Designing a minibinder against acylphosphatase

An aspartate flanked by valines stands out in this site on acylphosphatase, placing a negative charge partway along a largely hydrophobic stretch of strand. The starting design, a 91-residue minibinder, pairs its first strand with that stretch and rests its second helix against a neighbouring target helix. All structures and outcomes here are computed from models of the complex, and none is measured.

Target sequence: MRRVDITVQGLVQGVGFRYHTRQEAMRLGVSGYVRNRPDGAVDIVAEGDDDAVQHLIAWAQQGPAAARVSQVDVVEQSPLGNFKRFSIES

Starting binder: DLPPLQMRLEPEGGGAEITITAKVEDPKEMVEAIRGLMNKNFKLKSVEYLSEHRVRATVLAKKGVSLNEIRKLQKKVAKEYREAKAKAAAQ

Modelled complex:
Amino acid sequence: MRRVDITVQGLVQGVGFRYHTRQEAMRLGVSGYVRNRPDGAVDIVAEGDDDAVQHLIAWAQQGPAAARVSQVDVVEQSPLGNFKRFSIES
Amino acid sequence: DLPPLQMRLEPEGGGAEITITAKVEDPKEMVEAIRGLMNKNFKLKSVEYLSEHRVRATVLAKKGVSLNEIRKLQKKVAKEYREAKAKAAAQ
Repeated sequence: MRRVDITVQGLVQGVGFRYHTRQEAMRLGVSGYVRNRPDGAVDIVAEGDDDAVQHLIAWAQQGPAAARVSQVDVVEQSPLGNFKRFSIES
Repeated sequence: DLPPLQMRLEPEGGGAEITITAKVEDPKEMVEAIRGLMNKNFKLKSVEYLSEHRVRATVLAKKGVSLNEIRKLQKKVAKEYREAKAKAAAQ
């Protein structure tokens, strides 16, 4: 079990980032959530198997085709195991 | 069990900056352990001694280094951190 907080910088809002992040997380079996920040970044909280979380981080470096990702910050956290699914938060 | 560890990733293949903040009995010993993990893919960029028992090490992953290689380093650092904590507890 691994948990990370991901902040995605760039041209990443209004481009389907949250929708596609949820789709990718569901395919990988990762729980948590994604949200838009007021400053234009996208936050992702991801909890799951080590390899699954690693793949989601790799996906976030690219994002959907319309996105222009300039930086991805990843902070390792202790897992809590309290997410049942992956959701979009406002 | 892991120390607070942060990484800043460039767009795919562009490199990464990994910040390790460790609270340990002997920060200099922890830095030497981290230095021993450096290789052609990872360079120790800086070390900041924050207090008697706290240190921040910044490691640069060169361009082309994969996320899998970064994860391997993270796991080795976590091992060194656990050993440093266990050594202090056995004192």

Every substitution is made in the binder, on the best design so far, which I call the template.

Trial 1. p.Glu10Ile replaces a first-strand glutamate that has a backbone hydrogen bond to target Gln61. The prediction marks it as affinity-enhancing, and it becomes the template. Ile10 lies against target Gln71, and binder Pro11 gains contact with target Val69. The benefit could come from this packing or from removing a negative charge near an acidic target strand.

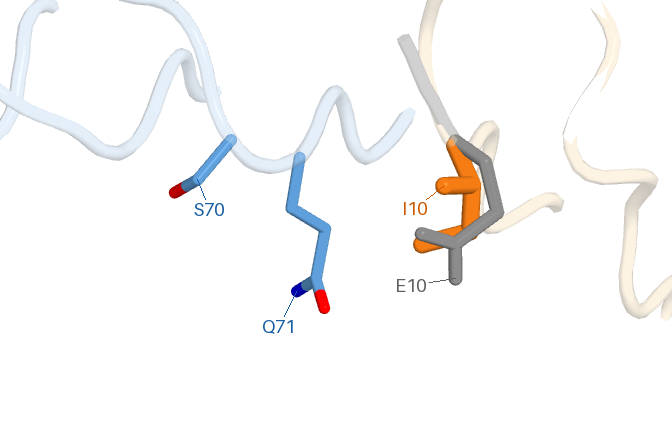
p.Glu10Ile, with the old side chain in gray, the new one in orange, and target Ser70 and Gln71 in blue. Here and below, any dashes link polar atoms that lie close in one sampled model; some don't hold up in repeat predictions, and the text doesn't count them.

Trial 2. p.Leu9Val shortens a first-strand leucine that touches target Gln61 and Val72 and pairs with the Val72 backbone. It is predicted to be highly detrimental to binding, so the template keeps Leu9. The variant cannot be placed reliably on the target. Valine generally suits strands, so the likely problem is its shorter reach toward the target helix.

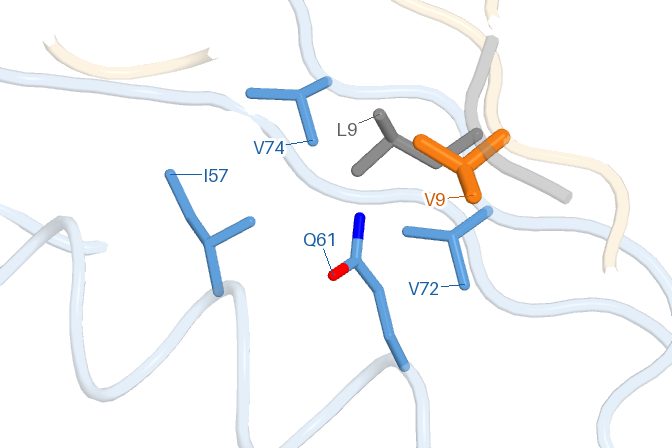
p.Leu9Val with target Ile57, Gln61, Val72 and Val74.

Trial 3. p.Arg8Leu removes a first-strand arginine that rests on target Gln71 and Asp73 and forms a salt bridge with the latter. Should it be adopted, the target is expected to be held far more weakly, so Arg8 stays. No convincing bound arrangement emerges, plausibly because leucine offers the aspartate neither a countercharge nor a hydrogen bond.

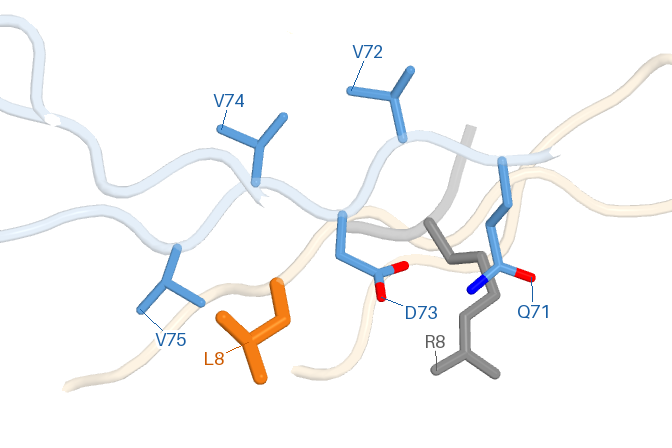
p.Arg8Leu laid onto the template's pose, with the target strand from Gln71 to Val75.

Trial 4. p.Asp1Asn neutralizes the side chain at the binder's N-terminus, a loop position that only grazes target Ser78. Per the model, binding moves neither up nor down appreciably, and the template is unchanged. Asn1 has no lasting target contact, so this position seems too peripheral for the charge to matter.

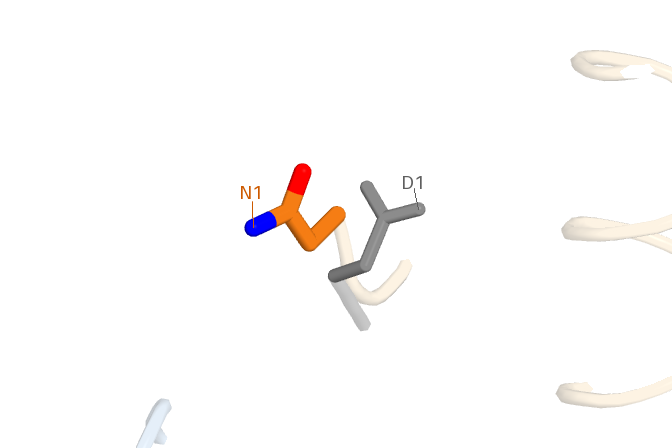
p.Asp1Asn, with no target residue close enough to draw.

Trial 5. p.Met7Trp enlarges a first-strand methionine that contacts target Val74 and pairs with its backbone. The computed verdict is strongly affinity-reducing, and the substitution is dropped. The model finds no dependable placement for the binder. A rigid indole probably needs more room than flexible methionine and keeps the two strands from closing together.

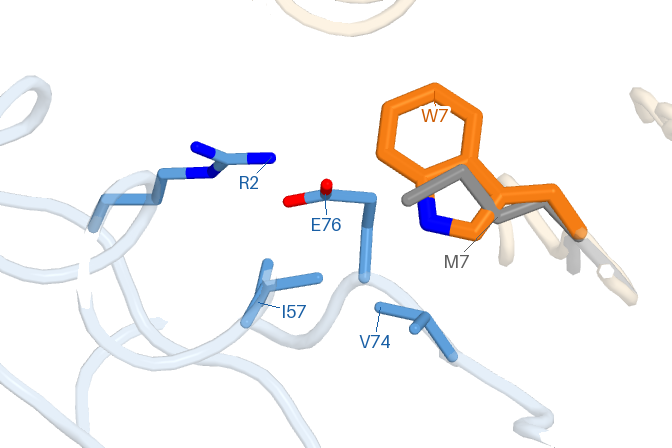
p.Met7Trp with target Arg2, Ile57, Val74 and Glu76.

Trial 6. p.Leu9Gly deletes the side chain that meets target Gln61 and Val72. Relative to the template, it is predicted to harm binding severely and is set aside. The complex has no well-defined geometry. Glycine removes the hydrophobic contact and loosens the backbone, and either could undermine strand pairing.

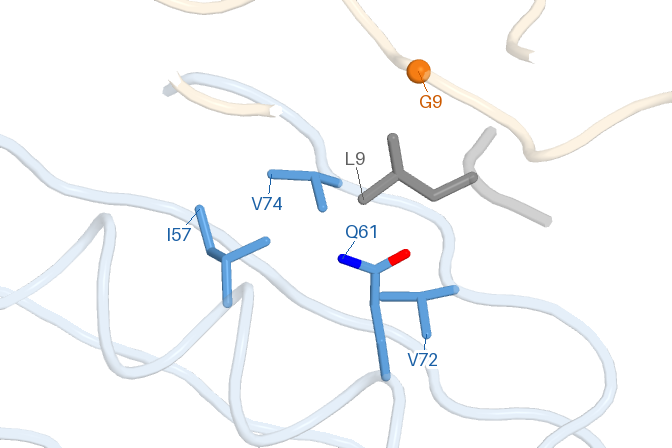
p.Leu9Gly laid onto the template's pose, with target Ile57, Gln61, Val72 and Val74.

Trial 7. p.Ile10Ala trims the isoleucine lying against target Gln71. Should it be adopted, the target is expected to be held about equally tightly, so the template retains Ile10. Ala10 recovers the backbone hydrogen bond to target Gln61, while binder Pro11 loses target Val69. Since alanine does about as well, the gain in trial 1 probably owes more to losing glutamate than to isoleucine's bulk.

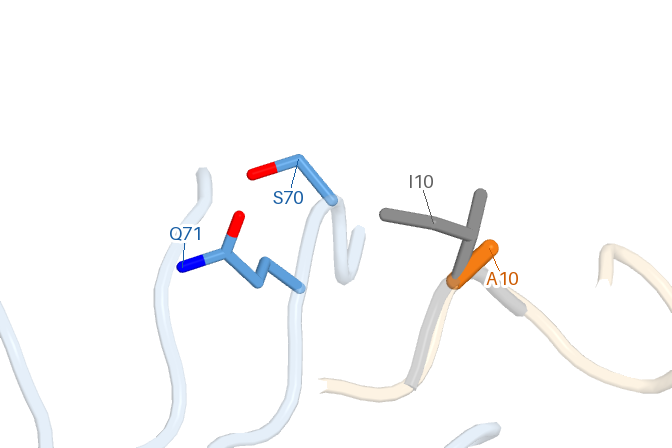
p.Ile10Ala with target Ser70 and Gln71.

Trial 8. p.Leu5Ile moves the branch point of a first-strand residue that touches target Glu76 and pairs with its backbone. Modelled binding stays roughly level, and Leu5 remains. Ile5 makes the same contacts, suggesting that the backbone pairing matters more here than the exact side-chain shape.

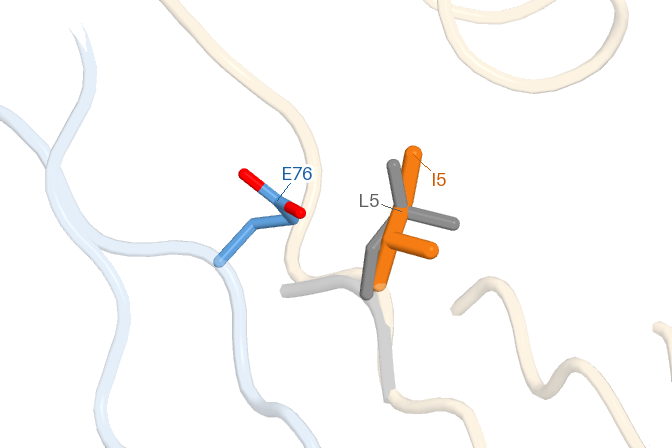
p.Leu5Ile with target Glu76.

Trial 9. p.Leu9Gln puts an amide where leucine meets target Gln61 and Val72. The prediction classes it as strongly affinity-reducing, and the template stands. Again the binder has no trustworthy docked position. Glutamine has ample length but is polar, so together with valine and glycine it suggests that position 9 needs both reach and hydrophobicity.

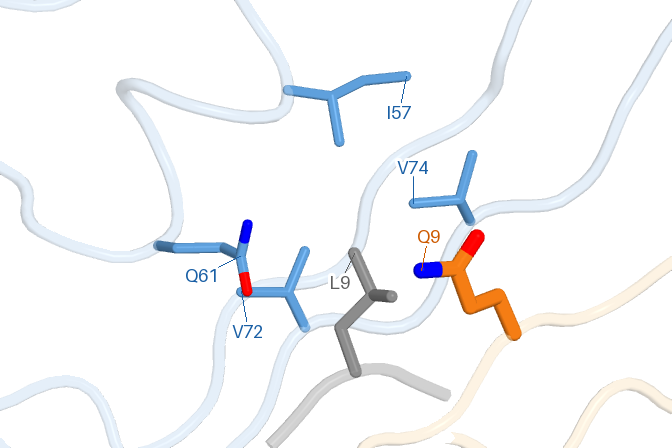
p.Leu9Gln laid onto the template's pose, with target Ile57, Gln61, Val72 and Val74.

Trial 10. p.Arg71Tyr changes a second-helix arginine that forms salt bridges with target Asp50 and Glu76 and touches target Gln54 and the like-charged Arg2. It is likely, by the model, to be detrimental to binding and is not kept. Tyr71 contacts target Arg2 and Asp50, hydrogen bonding to the latter, but binder Lys75 loses its own salt bridge to Asp50. Relief from charge repulsion apparently does not repay the lost ion pairs.

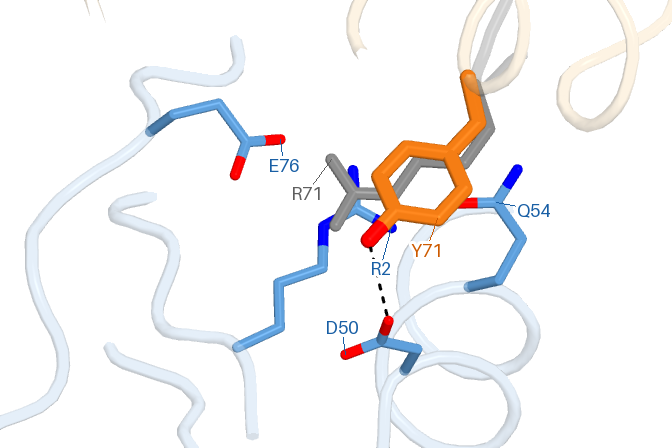
p.Arg71Tyr with target Arg2, Asp50, Gln54 and Glu76.

Trial 11. p.Arg8His exchanges the arginine on target Gln71 and Asp73 for a shorter, mostly uncharged residue. Should it be adopted, the target is predicted to be held more weakly, so Arg8 stays. His8 makes no persistent contact. It costs less than leucine, but both results point to a need for a long, positive side chain opposite target Asp73.

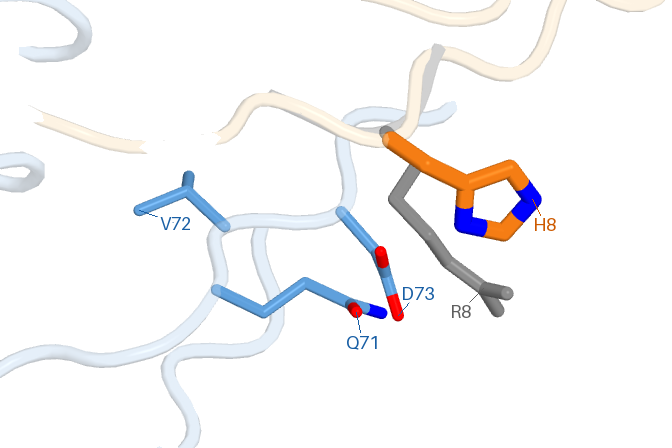
p.Arg8His with target Gln71, Val72 and Asp73.

Trial 12. p.Arg71Lys keeps the charge of the residue bridging target Asp50 and Glu76 but removes its guanidinium group. Per the model, binding moves sharply downward, and the template keeps Arg71. Lys71 pairs with target Asp51 instead and still touches target Gln54. Binder Lys75 loses its bridge to target Asp50, while binder Pro11 gains target Gln61. Charge alone seems insufficient, and since tyrosine costs less, a broad, flat side chain may also count.

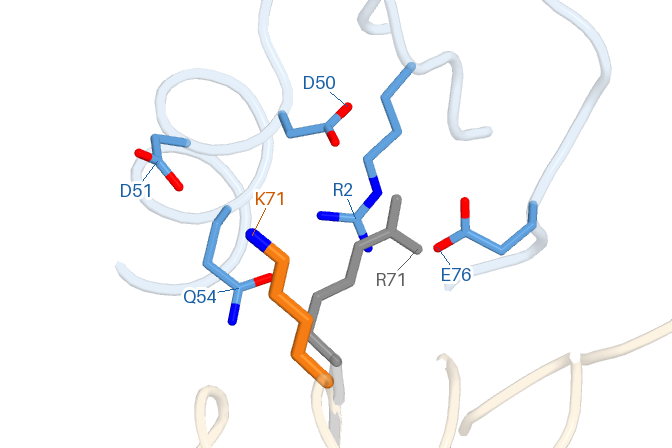
p.Arg71Lys with target Arg2, Asp50, Asp51, Gln54 and Glu76.

Trial 13. p.Gln74Tyr replaces a second-helix glutamine that just brushes target Arg2 and Glu76. Its predicted effect is affinity-reducing, and it is left out. Tyr74 finds no stable partner. Binder Leu9 gains target Val74, but binder Leu67 loses its backbone hydrogen bond to target Gln54 and its contacts with target Ile57 and Ala58. The ring may disturb how the two helices sit together.

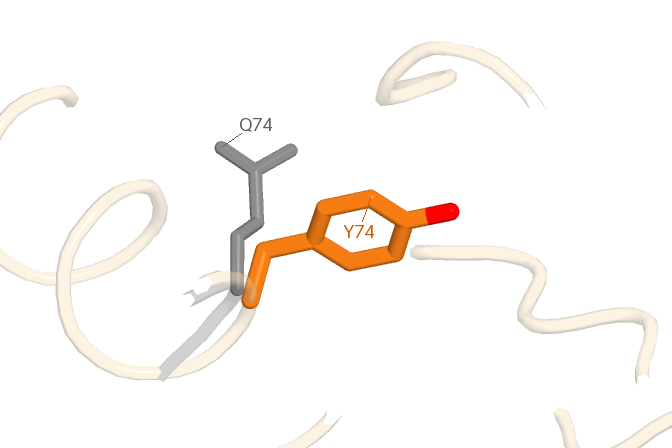
p.Gln74Tyr, with the old binder laid onto the new pose and no target residue near enough to draw.

Trial 14. p.Thr58Ile alters a fourth-strand residue with no regular target contact. It is predicted to be about neutral for binding, and the template keeps threonine. The isoleucine does not engage the target either, which probably explains the indifference.

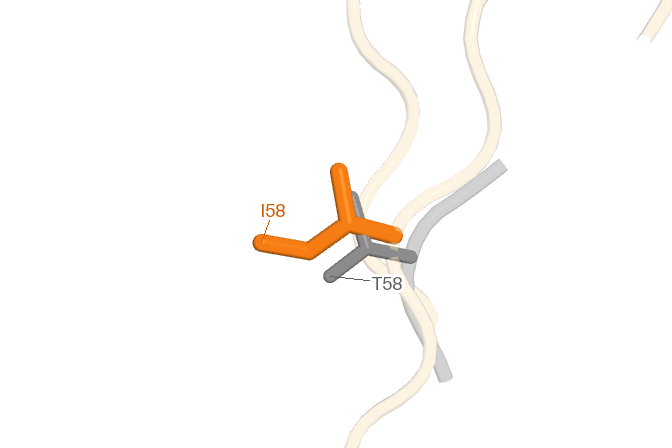
p.Thr58Ile, with no target residue within drawing distance.

Trial 15. p.Leu67Tyr enlarges a second-helix leucine that sits against target Gln54, Ile57 and Ala58, with a backbone hydrogen bond to Gln54. Should it be adopted, the target is expected to be held much more weakly, so Leu67 stays. Tyr67 still touches target Gln54 and Ile57 and hydrogen bonds to target Arg2, but the Ala58 contact and the backbone bond disappear. The ring seems too long to nestle against the helix as leucine does.

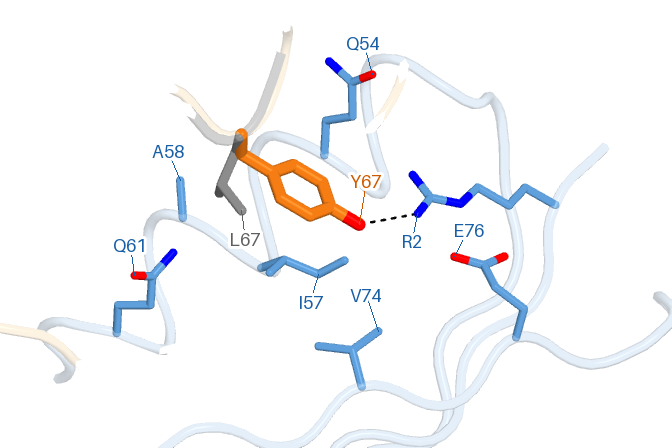
p.Leu67Tyr with surrounding target residues, including Arg2, Gln54, Ile57 and Ala58.

Trial 16. p.Met7Gln swaps the methionine on target Val74 for a polar residue of similar length. Per the model, binding moves sharply upward, and this becomes the template. Gln7 keeps the backbone pairing with target Val74 but gives up the packing, and the binder shifts. Binder Gln6 gains target Asp73, binder Leu67 gains target Gln62, and binder Arg71 gains target His55. Binder Leu9 and Pro11 stop resting on target Val72 and Val69, respectively, and Leu67 loses its backbone bond to target Gln54. A slim, polar side chain may permit a better seating that bulky tryptophan cannot, though the contacts alone do not explain so large a gain.

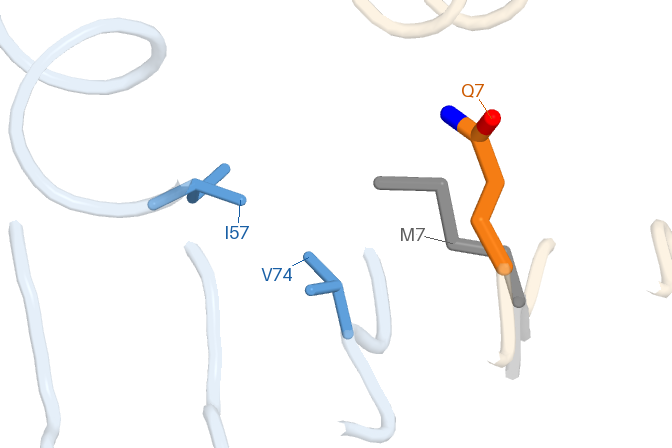
p.Met7Gln with target Ile57 and Val74.

Trial 17. p.Glu12Lys reverses the charge of a first-strand residue that has no consistent target contact. The computed verdict is strongly affinity-reducing, so Glu12 stays. Lys12 only skims target Gln62, yet the binder shifts. Binder Gln7, Leu9 and Pro11 gain packing with target Val74, Val72 and Gln61, respectively. Binder Gln6 and Arg8 no longer lean on target Asp73, and binder Leu67 leaves target Gln62. This partly reverses the changes of trial 16, which may account for the loss, but the contacts do not show why lysine causes it.

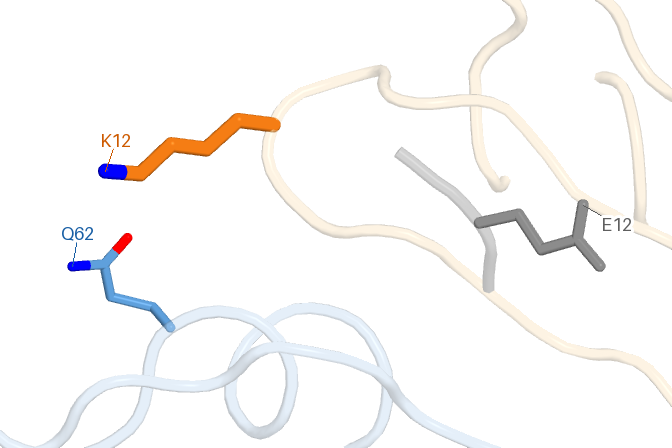
p.Glu12Lys with target Gln62, the old binder laid onto the new pose.

The best design overall is p.Met7Gln + p.Glu10Ile, predicted to bind far better than the starting binder.

Final binder: DLPPLQQRLIPEGGGAEITITAKVEDPKEMVEAIRGLMNKNFKLKSVEYLSEHRVRATVLAKKGVSLNEIRKLQKKVAKEYREAKAKAAAQ

Its interface is modelled with confidence, and its second helix has changed partners. Binder Leu67 rests on target Gln61 and Gln62, and binder Gln74 hydrogen bonds to target Gln61. Binder Arg71 and Lys75 form salt bridges with target Asp51, while binder Arg82 pairs with target Asp50, close to the target's like-charged Arg2.

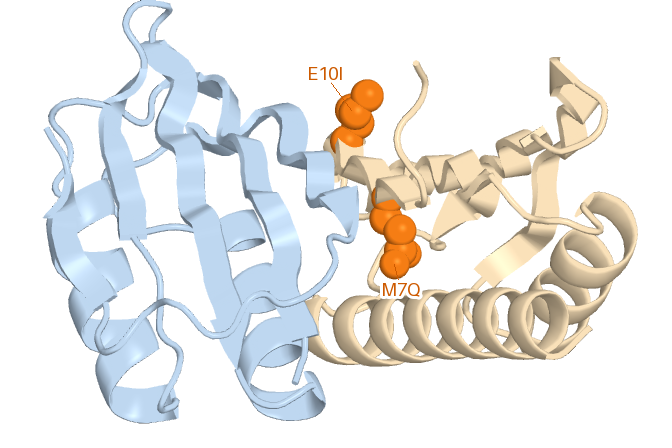
The final complex, with the target pale blue, the binder pale orange, and the side chains from p.Met7Gln + p.Glu10Ile as orange spheres.

For this target, the predictions favor a binder strand whose positions 5, 7 and 9 pair with the backbone of target Glu76, Val74 and Val72. Position 5 accepts leucine or isoleucine, and position 7 does best with glutamine. Position 8 favors arginine opposite target Asp73, and position 9 favors leucine's hydrophobic reach. At position 10, either isoleucine or alanine appears preferable to glutamate. On the binder helix, the predictions favor leucine at 67 and arginine at 71, with positive side chains facing target Asp50 and Asp51.

They argue against tryptophan at binder position 7, tyrosine at 67, 71 or 74, smaller or polar residues at 9, and loss of the charge at 8. Lysine is also disfavored both at 71, where it looks conservative, and at 12, where the original glutamate seems to lie outside the interface.